# Designing an antibody Fv against PAP11

Our target was probable plastid-lipid-associated protein 11, chloroplastic (PAP11), from Arabidopsis thaliana.

Target sequence: CSIFANPAQRAKRKLLELISEEDRGLRTQKDPKKRDEIVNAIESMTVIGRSSITTDDSLSATWRLLWTTEKEQLFIIEKAGLFGTTAGDVLQVIDVNKRILNNVITFPPDGVFFVRSDIDIASPQRVNFRFNSAVLRGKNWELPLPPFGKGWFENVYMDGEIRVAKDIRGDYLIVDRAPYNWTESFV

Starting Fv, with heavy (HC) and light (LC) chains each numbered sequentially: VH: QVQLQESGPGLVKPSQTLSLTCTVSGYTFTSYYIHWVRQAPGQGLEWMGSINPSGGSTSYNQKFKDRLTISKDTSKNQVVLTMTNMDPVDTATYYCARDSGYSLFYYGMDVWGHGTLVTVSS VL: DIVMTQTPLSLPVTPGEPASISCRASQSVSSYLAWYQQKPGQAPRLLIYDASNRATGIPPRFSGSGYGTDFTLTINNIESEDAAYYFCQQYDNWPYTFGEGTKVEIK

Predicted structure:
């Protein structure tokens, strides 16, 4: 109930409501007014999170995509049907102590596109990453893909439930903590 | 052939709104981010902002945040820069540039338009 | 804003000889640095990204090096067509910022 929420909790709930029907960002691509509302709400979260450390051990989690502006992820999600499948959960699996980040796009029941990265903590809110390898995997097969590139993102807000990030290209990412742990074991 | 071309007024009066259009050709419009960069006469380059034309996501130099809008028109292969409350110090050549990044990576601005000079004076 | 300081601001060169341009960032930018060439009346041209990687179509006489705060663009075997302004650009933090430029001119 919002009548007992502090200003930070009200800003967070507004952001989550704004993105809730946006199909992880696919609908937002077609609605610049909605995008501007979401970006303004993200700026409120940035102010709230300005002095926090968002790169400590609490960053280690399986994070599940709620909303993004990143065109490559949205293309894969939108076009999964052309390849006879549907994109499931889209994940970032981070372990700060092991210095890893894995980007995962699931294609139920058995498919996964999976990118392994090394990370390092650049500042209290910034993470550098470098892609090591990529894999497209099905039930009984796996196709390795060449690794490429590096970049960074800043977690401008993080709490026990969500994380809001902005990256080197100026794209936004909003994720929540998944109620499960994802591992790269073959399934 | 990949080309970017800026168009718009060469002269704007103080306090008026500038609107510049970047028209692209020779590639799939939604595949590459577009940046706006300006250069005052005899001066260096200043990054103004960028847009992801696939979804319209933008990033702005905070110096311009209150008066700069970058938008797109996918049907016309265009990115539009709108800047309100122009001042003589905004006199510059304005460039649009394509970002050749792949995935989350930035590989620099690999294709630039020819630029358009905008003079702000009475 | 991260300030990018280039030295020298003017660099007379002799064809066939090497030349170097320095770019210093006011704080570490890791390897997130690009170099551009701009001839008079023309738009900039990307030379180097990620501090040391040549962009497509850039001759091997251009090379970049450095990490953190100190970066160098080296032009080996200067040709007359290399007379231009050269700018570094950091993309470690918003806003992206450029150096003031170095004018390379043939003596």
């Amino acid at each position: 109930c919002s009548i007992f929420a502090n200003p930070a909790q009200r800003a967070k709930r507004k952001l989550l409501e704004l993105i809730s029907e946006e199909d992880r960002g696919l609908r937002t691509q077609k609605d610049p007014k909605k995008r501007d509302e979401i970006v303004n709400a993200i700026e409120s979260m940035t102010v709230i999170g300005r002095s926090s450390i968002t790169t400590d051990d609490s960053l280690s989690a399986t994070w599940r995509l709620l909303w993004t502006t990143e065109k490559e992820q949205l293309f894969i999600i939108e076009k999964a049907g052309l390849f006879g499948t549907t994109a499931g959960d889209v994940l970032q699996v981070i372990d700060v102590n092991k210095r890893i980040l894995n980007n995962v796009i699931t294609f139920p029941p058995d498919g996964v596109f999976f990118v392994r990265s090394d990370i390092d903590i650049a500042s209290p809110q910034r993470v550098n990453f470098r892609f090591n390898s990529a894999v497209l995997r099905g039930k009984n097969w796996e196709l390795p893909l060449p690794p490429f590139g590096k970049g960074w993102f800043e977690n401008v807000y993080m709490d026990g439930e969500i994380r809001v990030a902005k990256d080197i290209r100026g794209d936004y990412l909003i994720v929540d903590r998944a109620p499960y742990n994802w591992t790269e074991s073959f399934v | 052939q990949v080309q970017l071309q800026e168009s718009g007024p060469g002269l704007v009066k103080p306090s008026q709104t500038l609107s510049l259009t970047c028209t692209v050709s020779g590639y799939t419009f939604t595949s590459y981010y577009i940046h706006w960069v300006r250069q005052a006469p005899g001066q260096g380059l200043e990054w103004m902002g960028s847009i992801n034309p696939s979804g319209g996501s933008t990033s702005y130099n905070q110096k311009f945040k209150d008066r700069l809008t970058i938008s797109k028109d996918t049907s016309k292969n265009q990115v539009v820069l709108t800047m309100t409350n122009m001042d003589p110090v905004d006199t510059a050549t304005y460039y649009c540039a394509r970002d050749s990044g792949y995935s989350l990576f930035y590989y620099g601005m690999d294709v630039w338009g020819h630029g358009t000079l905008v003079t702000v004076s009475s | 804003d991260i300030v990018m300081t280039q030295t020298p601001l003017s660099l007379p060169v002799t064809p066939g000889e090497p030349a170097s341009i320095s770019c210093r960032a006011s704080q570490s930018v890791s390897s997130y640095l690009a170099w551009y060439q701009q001839k008079p009346g023309q738009a900039p041209r990307l030379l180097i990204y990620d501090a040391s990687n040549r962009a497509t179509g850039i001759p091997p006489r251009f090379s970049g090096s450095g990490y953190g705060t100190d970066f160098t663009l080296t032009i080996n075997n200067i040709e007359s067509e290399d007379a231009a302004y050269y700018f570094c650009q950091q993309y470690d933090n918003w806003p992206y910022t450029f150096g003031e430029g170095t004018k390379v001119e043939i003596k």

All structures and binding effects here were computed, and would need confirming by experiment.

## Round 1: HC S103R + HC L104F

We began in CDR-H3, where Ser103 and Leu104 had no assignable contacts because the Fv could not be placed reliably. The predicted interface after these substitutions was as poor as before. Placement stayed uncertain, and we kept the starting design.

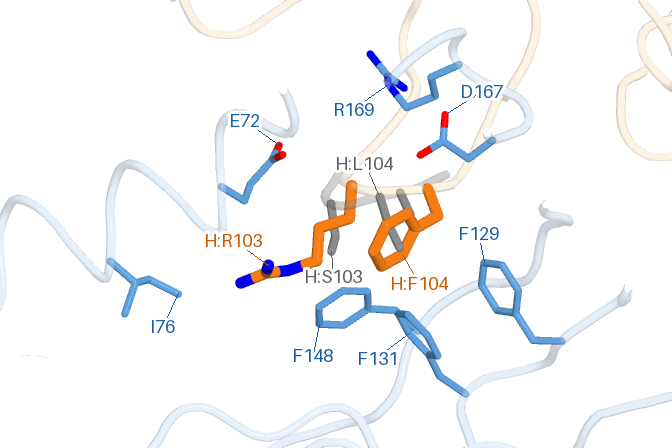
HC S103R + HC L104F near target Glu72, Phe129 and Phe131, with old side chains gray, new ones orange and target residues blue. In every panel, a dashed line is a polar contact in that particular model; the discussion ignores those that don't recur across predictions.

## Round 2: HC S50W + HC S103D

Next, two serines without known partners became tryptophan in CDR-H2 and aspartate in CDR-H3. This pair was predicted to be neutral for binding. No dependable pose emerged, so the starting design stayed.

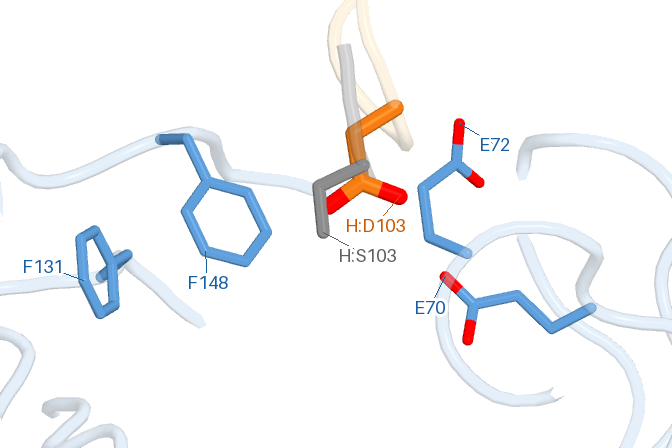
HC S103D near target Glu70, Glu72 and Phe148.

## Round 3: HC S103D + LC S30D + LC S31D

Here the same aspartate came with two more in CDR-L1, all replacing serines with undefined contacts. The computed call on binding was favorable, and we carried all three forward. The pose remained unsettled, so no contact explained the gain.

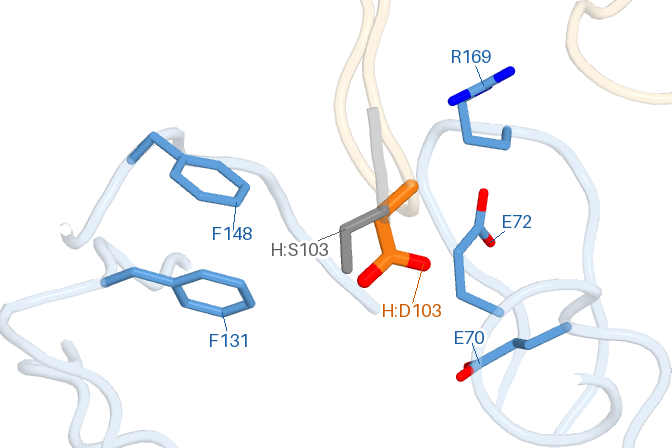
HC S103D near target Glu70, Glu72 and Arg169.

## Round 4: LC D50Y

In CDR-L2, Asp50, which had no established partner, became tyrosine. With this substitution, the modelled complex was weaker than with the best design so far. Losing negative charge may have mattered, but we had no trustworthy structure to check.

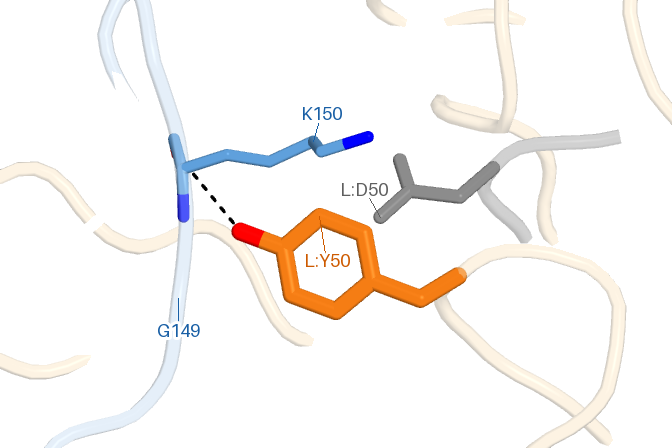
LC D50Y near target Gly149 and Lys150.

## Round 5: HC D103N + LC D30S + LC D31S

This round neutralized all three added aspartates, whose contacts were still unknown. The prediction had the Fv binding less tightly. Although the pose was again unclear, that suggested at least one of those charges was useful.

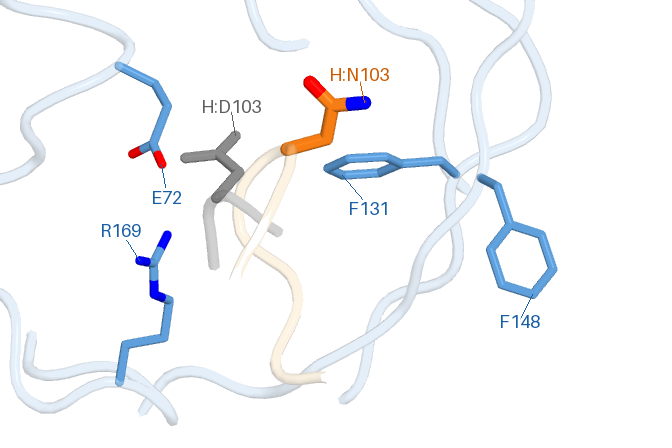
HC D103N near target Glu72 and Arg169.

## Round 6: HC S57D + LC D30S + LC D31S

Now CDR-H2 Ser57 became aspartate while the CDR-L1 pair reverted, none having defined contacts. In this variant, predicted binding was weaker than in the best design so far. Placement remained doubtful, but an acid elsewhere apparently could not replace the pair.

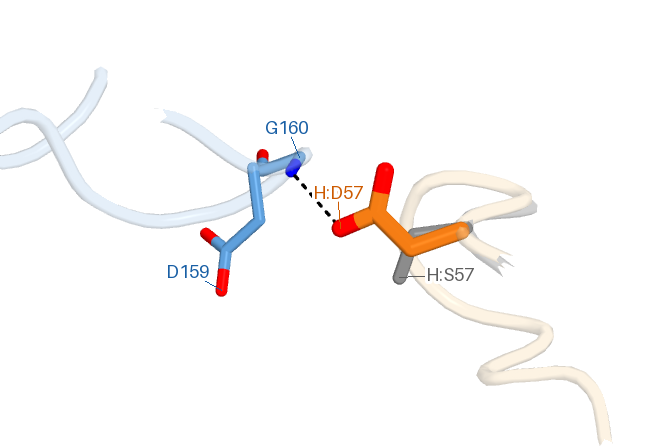
HC S57D near target Asp159 and Gly160, with the old binder laid onto the new pose.

## Round 7: HC L104W + LC D30S + LC D31S

The same reversions then accompanied tryptophan in place of HC Leu104, itself still unplaced. The modelled interface was less stable. Without a firm pose, we could not separate the added bulk from the lost charges.

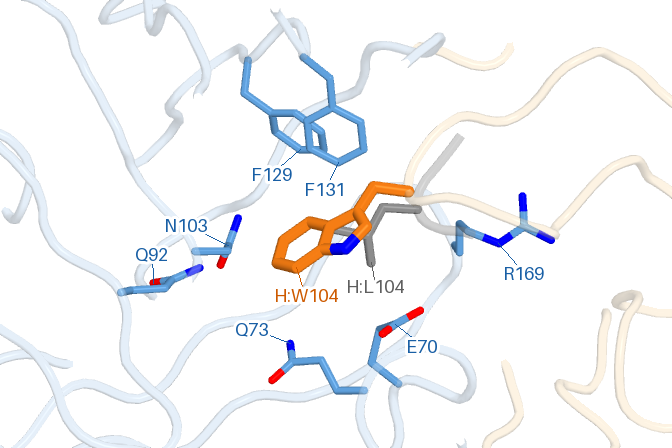
HC L104W near target Glu70, Phe129 and Phe131.

## Round 8: HC S57Y + LC D30S + LC D31S

Tyrosine replaced HC Ser57, still without known partners, alongside those reversions. The combination was predicted to be detrimental to binding, and gave no reliable pose. Every variant that removed the CDR-L1 aspartates had now lost ground, so the round 3 design stood.

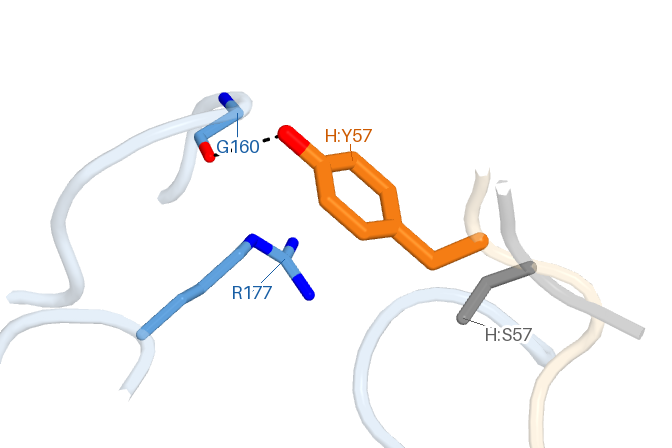
HC S57Y near target Gly160 and Arg177, with the old binder superimposed on the new pose.

## Round 9: HC S57Y + HC L104F

With the aspartates retained, aromatic rings replaced HC Ser57 and Leu104, neither yet located on the target. The computed call was strongly favorable, and this became the best design so far.

We now had a credible pose. HC Tyr57 lay against target Arg35, Val39, Trp67 and Thr69, while HC Phe104 met target Glu70, Phe129 and Phe131. Both rings plausibly buried nonpolar surface. Each had appeared earlier without a gain, so they may have needed each other or the aspartates.

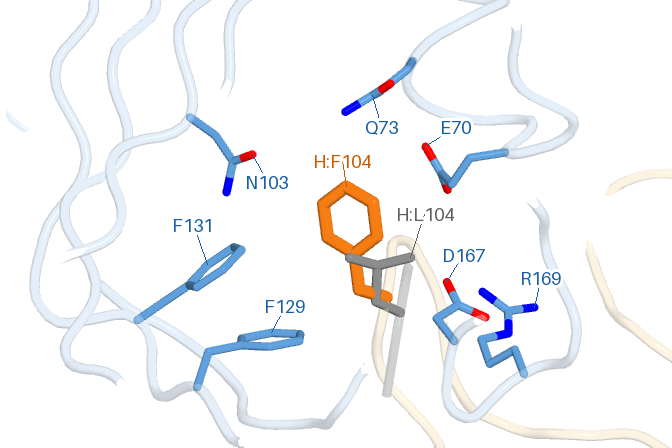
HC L104F near target Glu70, Phe129 and Phe131.

## Round 10: HC S31Y + HC D99F + LC Y32G

HC Ser31 had a backbone hydrogen bond to target Lys71, and HC Asp99 had no steady target contact. LC Tyr32 hydrogen-bonded to target Asn128 and the Gly151 backbone, and rested against Lys150, Trp152 and Ile168.

When all three were replaced, the predicted complex was far weaker, and its pose became uncertain. Removing that well-connected tyrosine was a likely cause, although either HC substitution could have contributed.

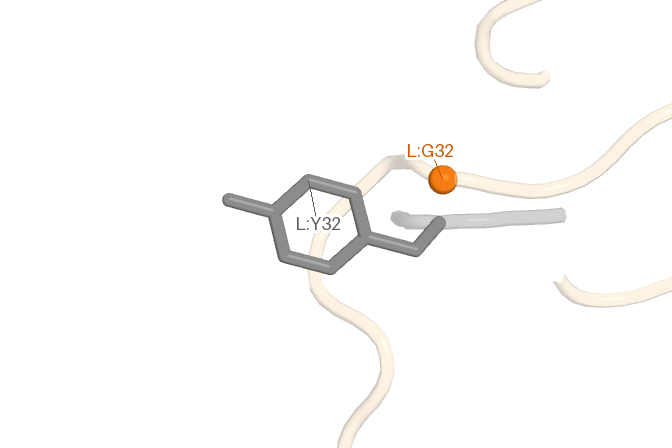
LC Y32G, with the old binder laid onto the new pose and no target residue close enough to draw.

## Round 11: HC Y57S + LC D30S + LC D31S

These substitutions restored three serines. HC Tyr57 had covered the target's Trp67 patch, LC Asp30 had hydrogen-bonded to target Asn128, and LC Asp31 had formed a salt bridge with target Lys150.

The resulting Fv was expected to bind far less tightly. The defined pose vanished, presumably because serine supplied neither a ring's surface nor an acid's charge.

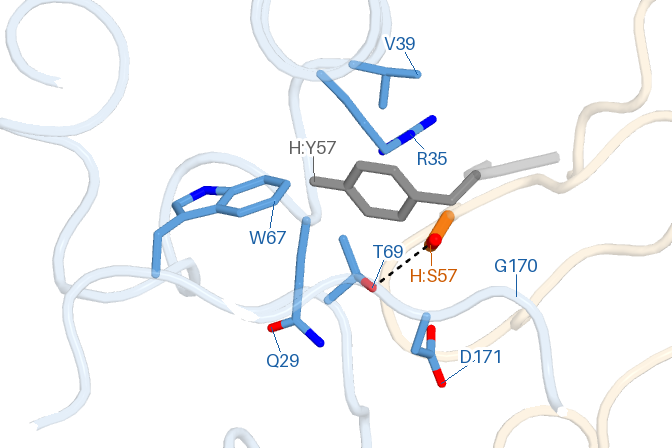
HC Y57S near target Arg35, Val39, Trp67 and Thr69.

## Round 12: HC D103Y + HC F104L + HC Y107S

Back in CDR-H3, Asp103 made backbone hydrogen bonds to target Glu72 and Arg169, but its charge sat close to Glu70 and Glu72. HC Phe104 touched target Glu70, Phe129 and Phe131, while HC Tyr107 grazed Phe148 and Gly149.

In this variant, predicted binding was stronger, and we kept all three substitutions. HC Tyr103 leaned on target Phe148, HC Leu104 touched Glu70, and HC Ser107 had no steady partner. Relief of charge repulsion may have outweighed the losses, which included HC Phe105 packing against target Phe129 and Phe131, and LC Tyr91's backbone bond to Trp152.

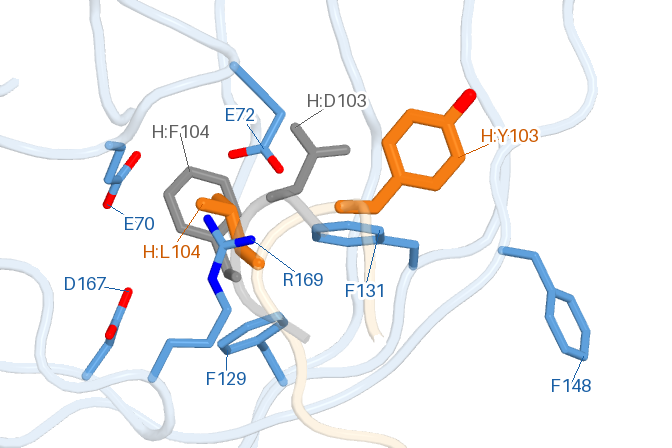
HC D103Y + HC F104L near target Glu70, Glu72, Phe131 and Phe148.

## Round 13: HC Y33D + HC G56D + HC Y57H + LC D50W

HC Tyr33 lay against target Lys71 and Arg169 and hydrogen-bonded to Asp171. HC Gly56 bonded through its backbone to target Arg35, HC Tyr57 covered the Trp67 patch, and LC Asp50 touched Lys150.

The modelled interface after these four substitutions was far less stable, with no dependable pose. Disturbing several anchors together was probably too much, though no single culprit was isolated.

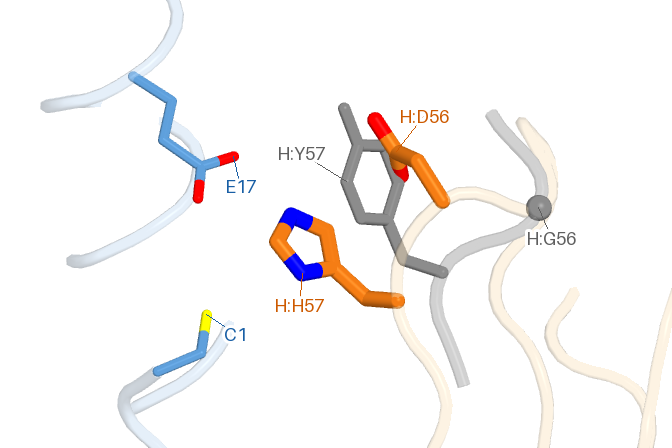
HC G56D + HC Y57H near target Cys1 and Glu17, with the old binder superimposed on the new pose.

## Round 14: HC S50I + HC S100D + HC Y103W

Neither HC Ser50 nor Ser100 touched the target consistently, while HC Tyr103 contacted target Phe148. This set was predicted to be probably detrimental, and we left it behind.

Yet HC Ile50 reached target Arg169, and HC Trp103 spread across target Glu72, Gln73, Ile76, Phe113 and Phe148. The added contacts did not explain the result.

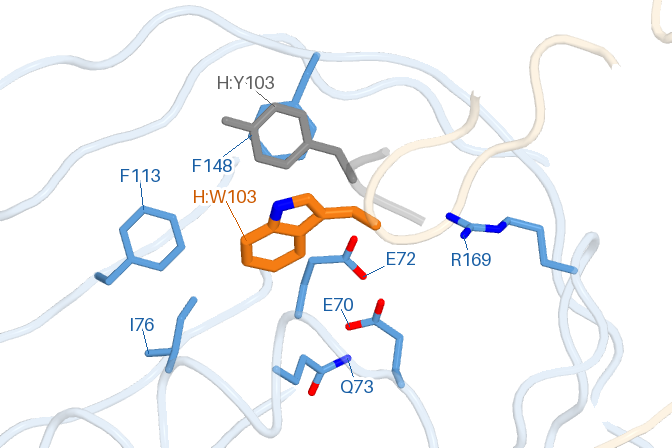
HC Y103W near target Glu72, Ile76, Phe113 and Phe148.

## Round 15: HC Y102H + LC D92N

HC Tyr102 only brushed target Glu72, Phe148 and Arg169. In CDR-L3, Asp92 held target Arg126 through a salt bridge and a backbone hydrogen bond. The computed call on replacing both was roughly neutral, so the round 12 design stayed.

HC His102 and Phe105 now touched target Phe148, and LC Tyr91 regained its bond to Trp152. LC Asn92 still hydrogen-bonded to target Arg126, suggesting that the charge there was dispensable.

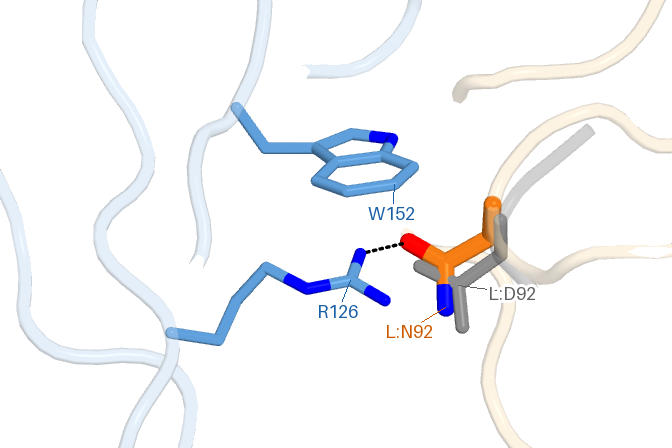
LC D92N near target Arg126 and Trp152.

## Round 16: HC S31D + HC Y102S + HC S107Y + LC D92N

Going in, HC Ser31 bonded through its backbone to target Lys71, HC Tyr102 and Ser107 made little or no contact, and LC Asp92 paired with target Arg126. With these substitutions, the predicted complex was tighter, and we adopted all four.

HC Asp31 kept the backbone bond, LC Asn92 hydrogen-bonded to Arg126, and HC Ser102 and Tyr107 only skimmed the target. Nearby, HC Tyr103 gained target Glu70 and Gln73, and HC Leu104 gained Asp167. Perhaps CDR-H3 had settled more snugly, but no single substitution could take the credit.

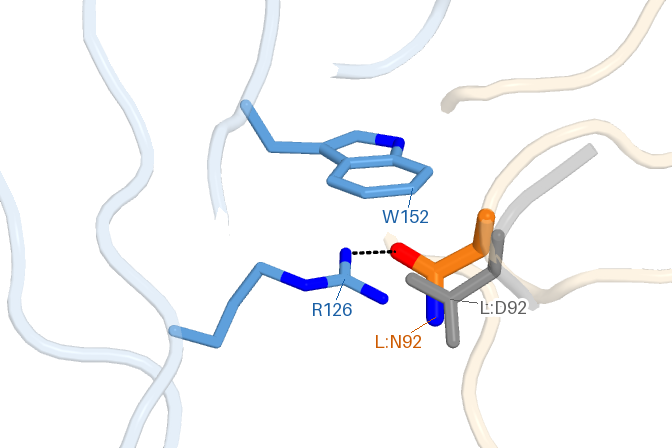
LC D92N beside target Arg126 and Trp152.

## Round 17: HC D31S + HC S102D + HC Y103W

HC Asp31 had its backbone bond to target Lys71, and HC Ser102 grazed Glu72 and Arg169. HC Tyr103 nestled among target Glu70, Glu72, Gln73 and Phe131, and hydrogen-bonded to the target's own Asn103. Replacing the three was predicted to leave the Fv binding slightly less tightly.

Contacts at HC 31 and 102 were unchanged. HC Trp103 touched target Glu72, Ile76 and Phe148 but lacked the Asn103 bond, and HC Phe105 lost target Phe129. Those losses may explain the small decline.

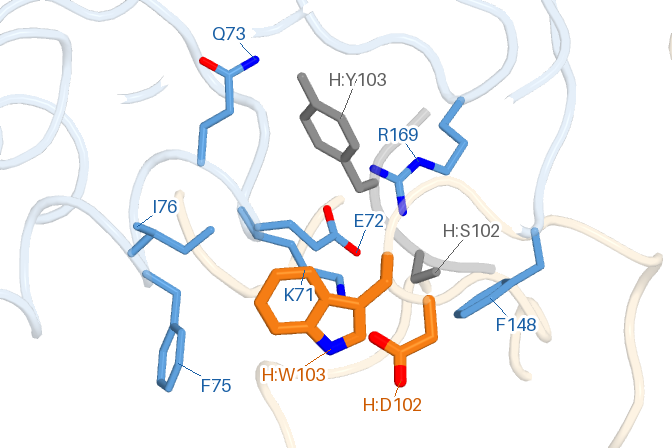
HC S102D + HC Y103W near target Glu72, Ile76, Phe148 and Arg169.

## HC S31D + S57Y + Y102S + S103Y with LC S30D + S31D + D92N

The overall best came from round 16, with a confidently modelled interface and far better predicted binding than the start.

Its sequence: VH: QVQLQESGPGLVKPSQTLSLTCTVSGYTFTDYYIHWVRQAPGQGLEWMGSINPSGGYTSYNQKFKDRLTISKDTSKNQVVLTMTNMDPVDTATYYCARDSGSYLFYYGMDVWGHGTLVTVSS VL: DIVMTQTPLSLPVTPGEPASISCRASQSVDDYLAWYQQKPGQAPRLLIYDASNRATGIPPRFSGSGYGTDFTLTINNIESEDAAYYFCQQYNNWPYTFGEGTKVEIK

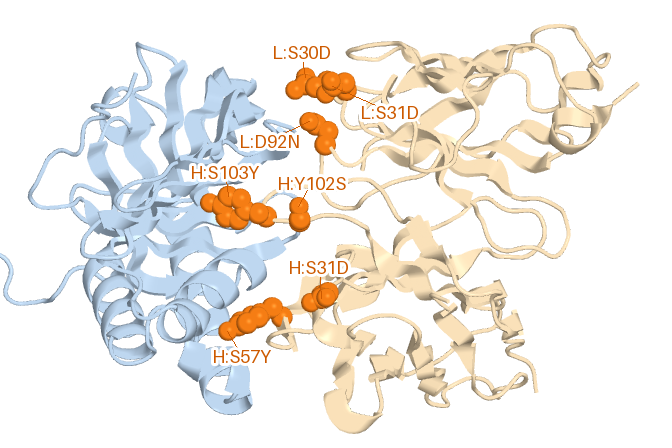
The whole final complex, with the target pale blue, the binder pale orange and side chains that differ from the start as orange spheres.

So what did this target want? On the HC, the predictions favored tyrosines combining broad packing with polar character: Tyr57 over target Val39 and Trp67, Tyr33 bonded to Asp171, and Tyr103 beside Glu70 and Glu72. Hydrophobic HC Leu104 and Phe105 together covered target Phe129, Phe131 and Phe148.

On the LC, they favored aspartates at 30, 31 and 50, facing target Asn128 and Lys150, and a hydrogen-bonding side chain at 92 for target Arg126. Aromatic LC Tyr32 and Trp94 covered target Trp152 and Ile168.

They argued against removing those LC acids, shrinking LC Tyr32, or replacing HC Tyr33 and Tyr57. At HC 103, designs with tyrosine fared better than those with an acid beside the target's glutamates and, more tentatively, those with tryptophan. Because most substitutions came in groups, these preferences remained inferences.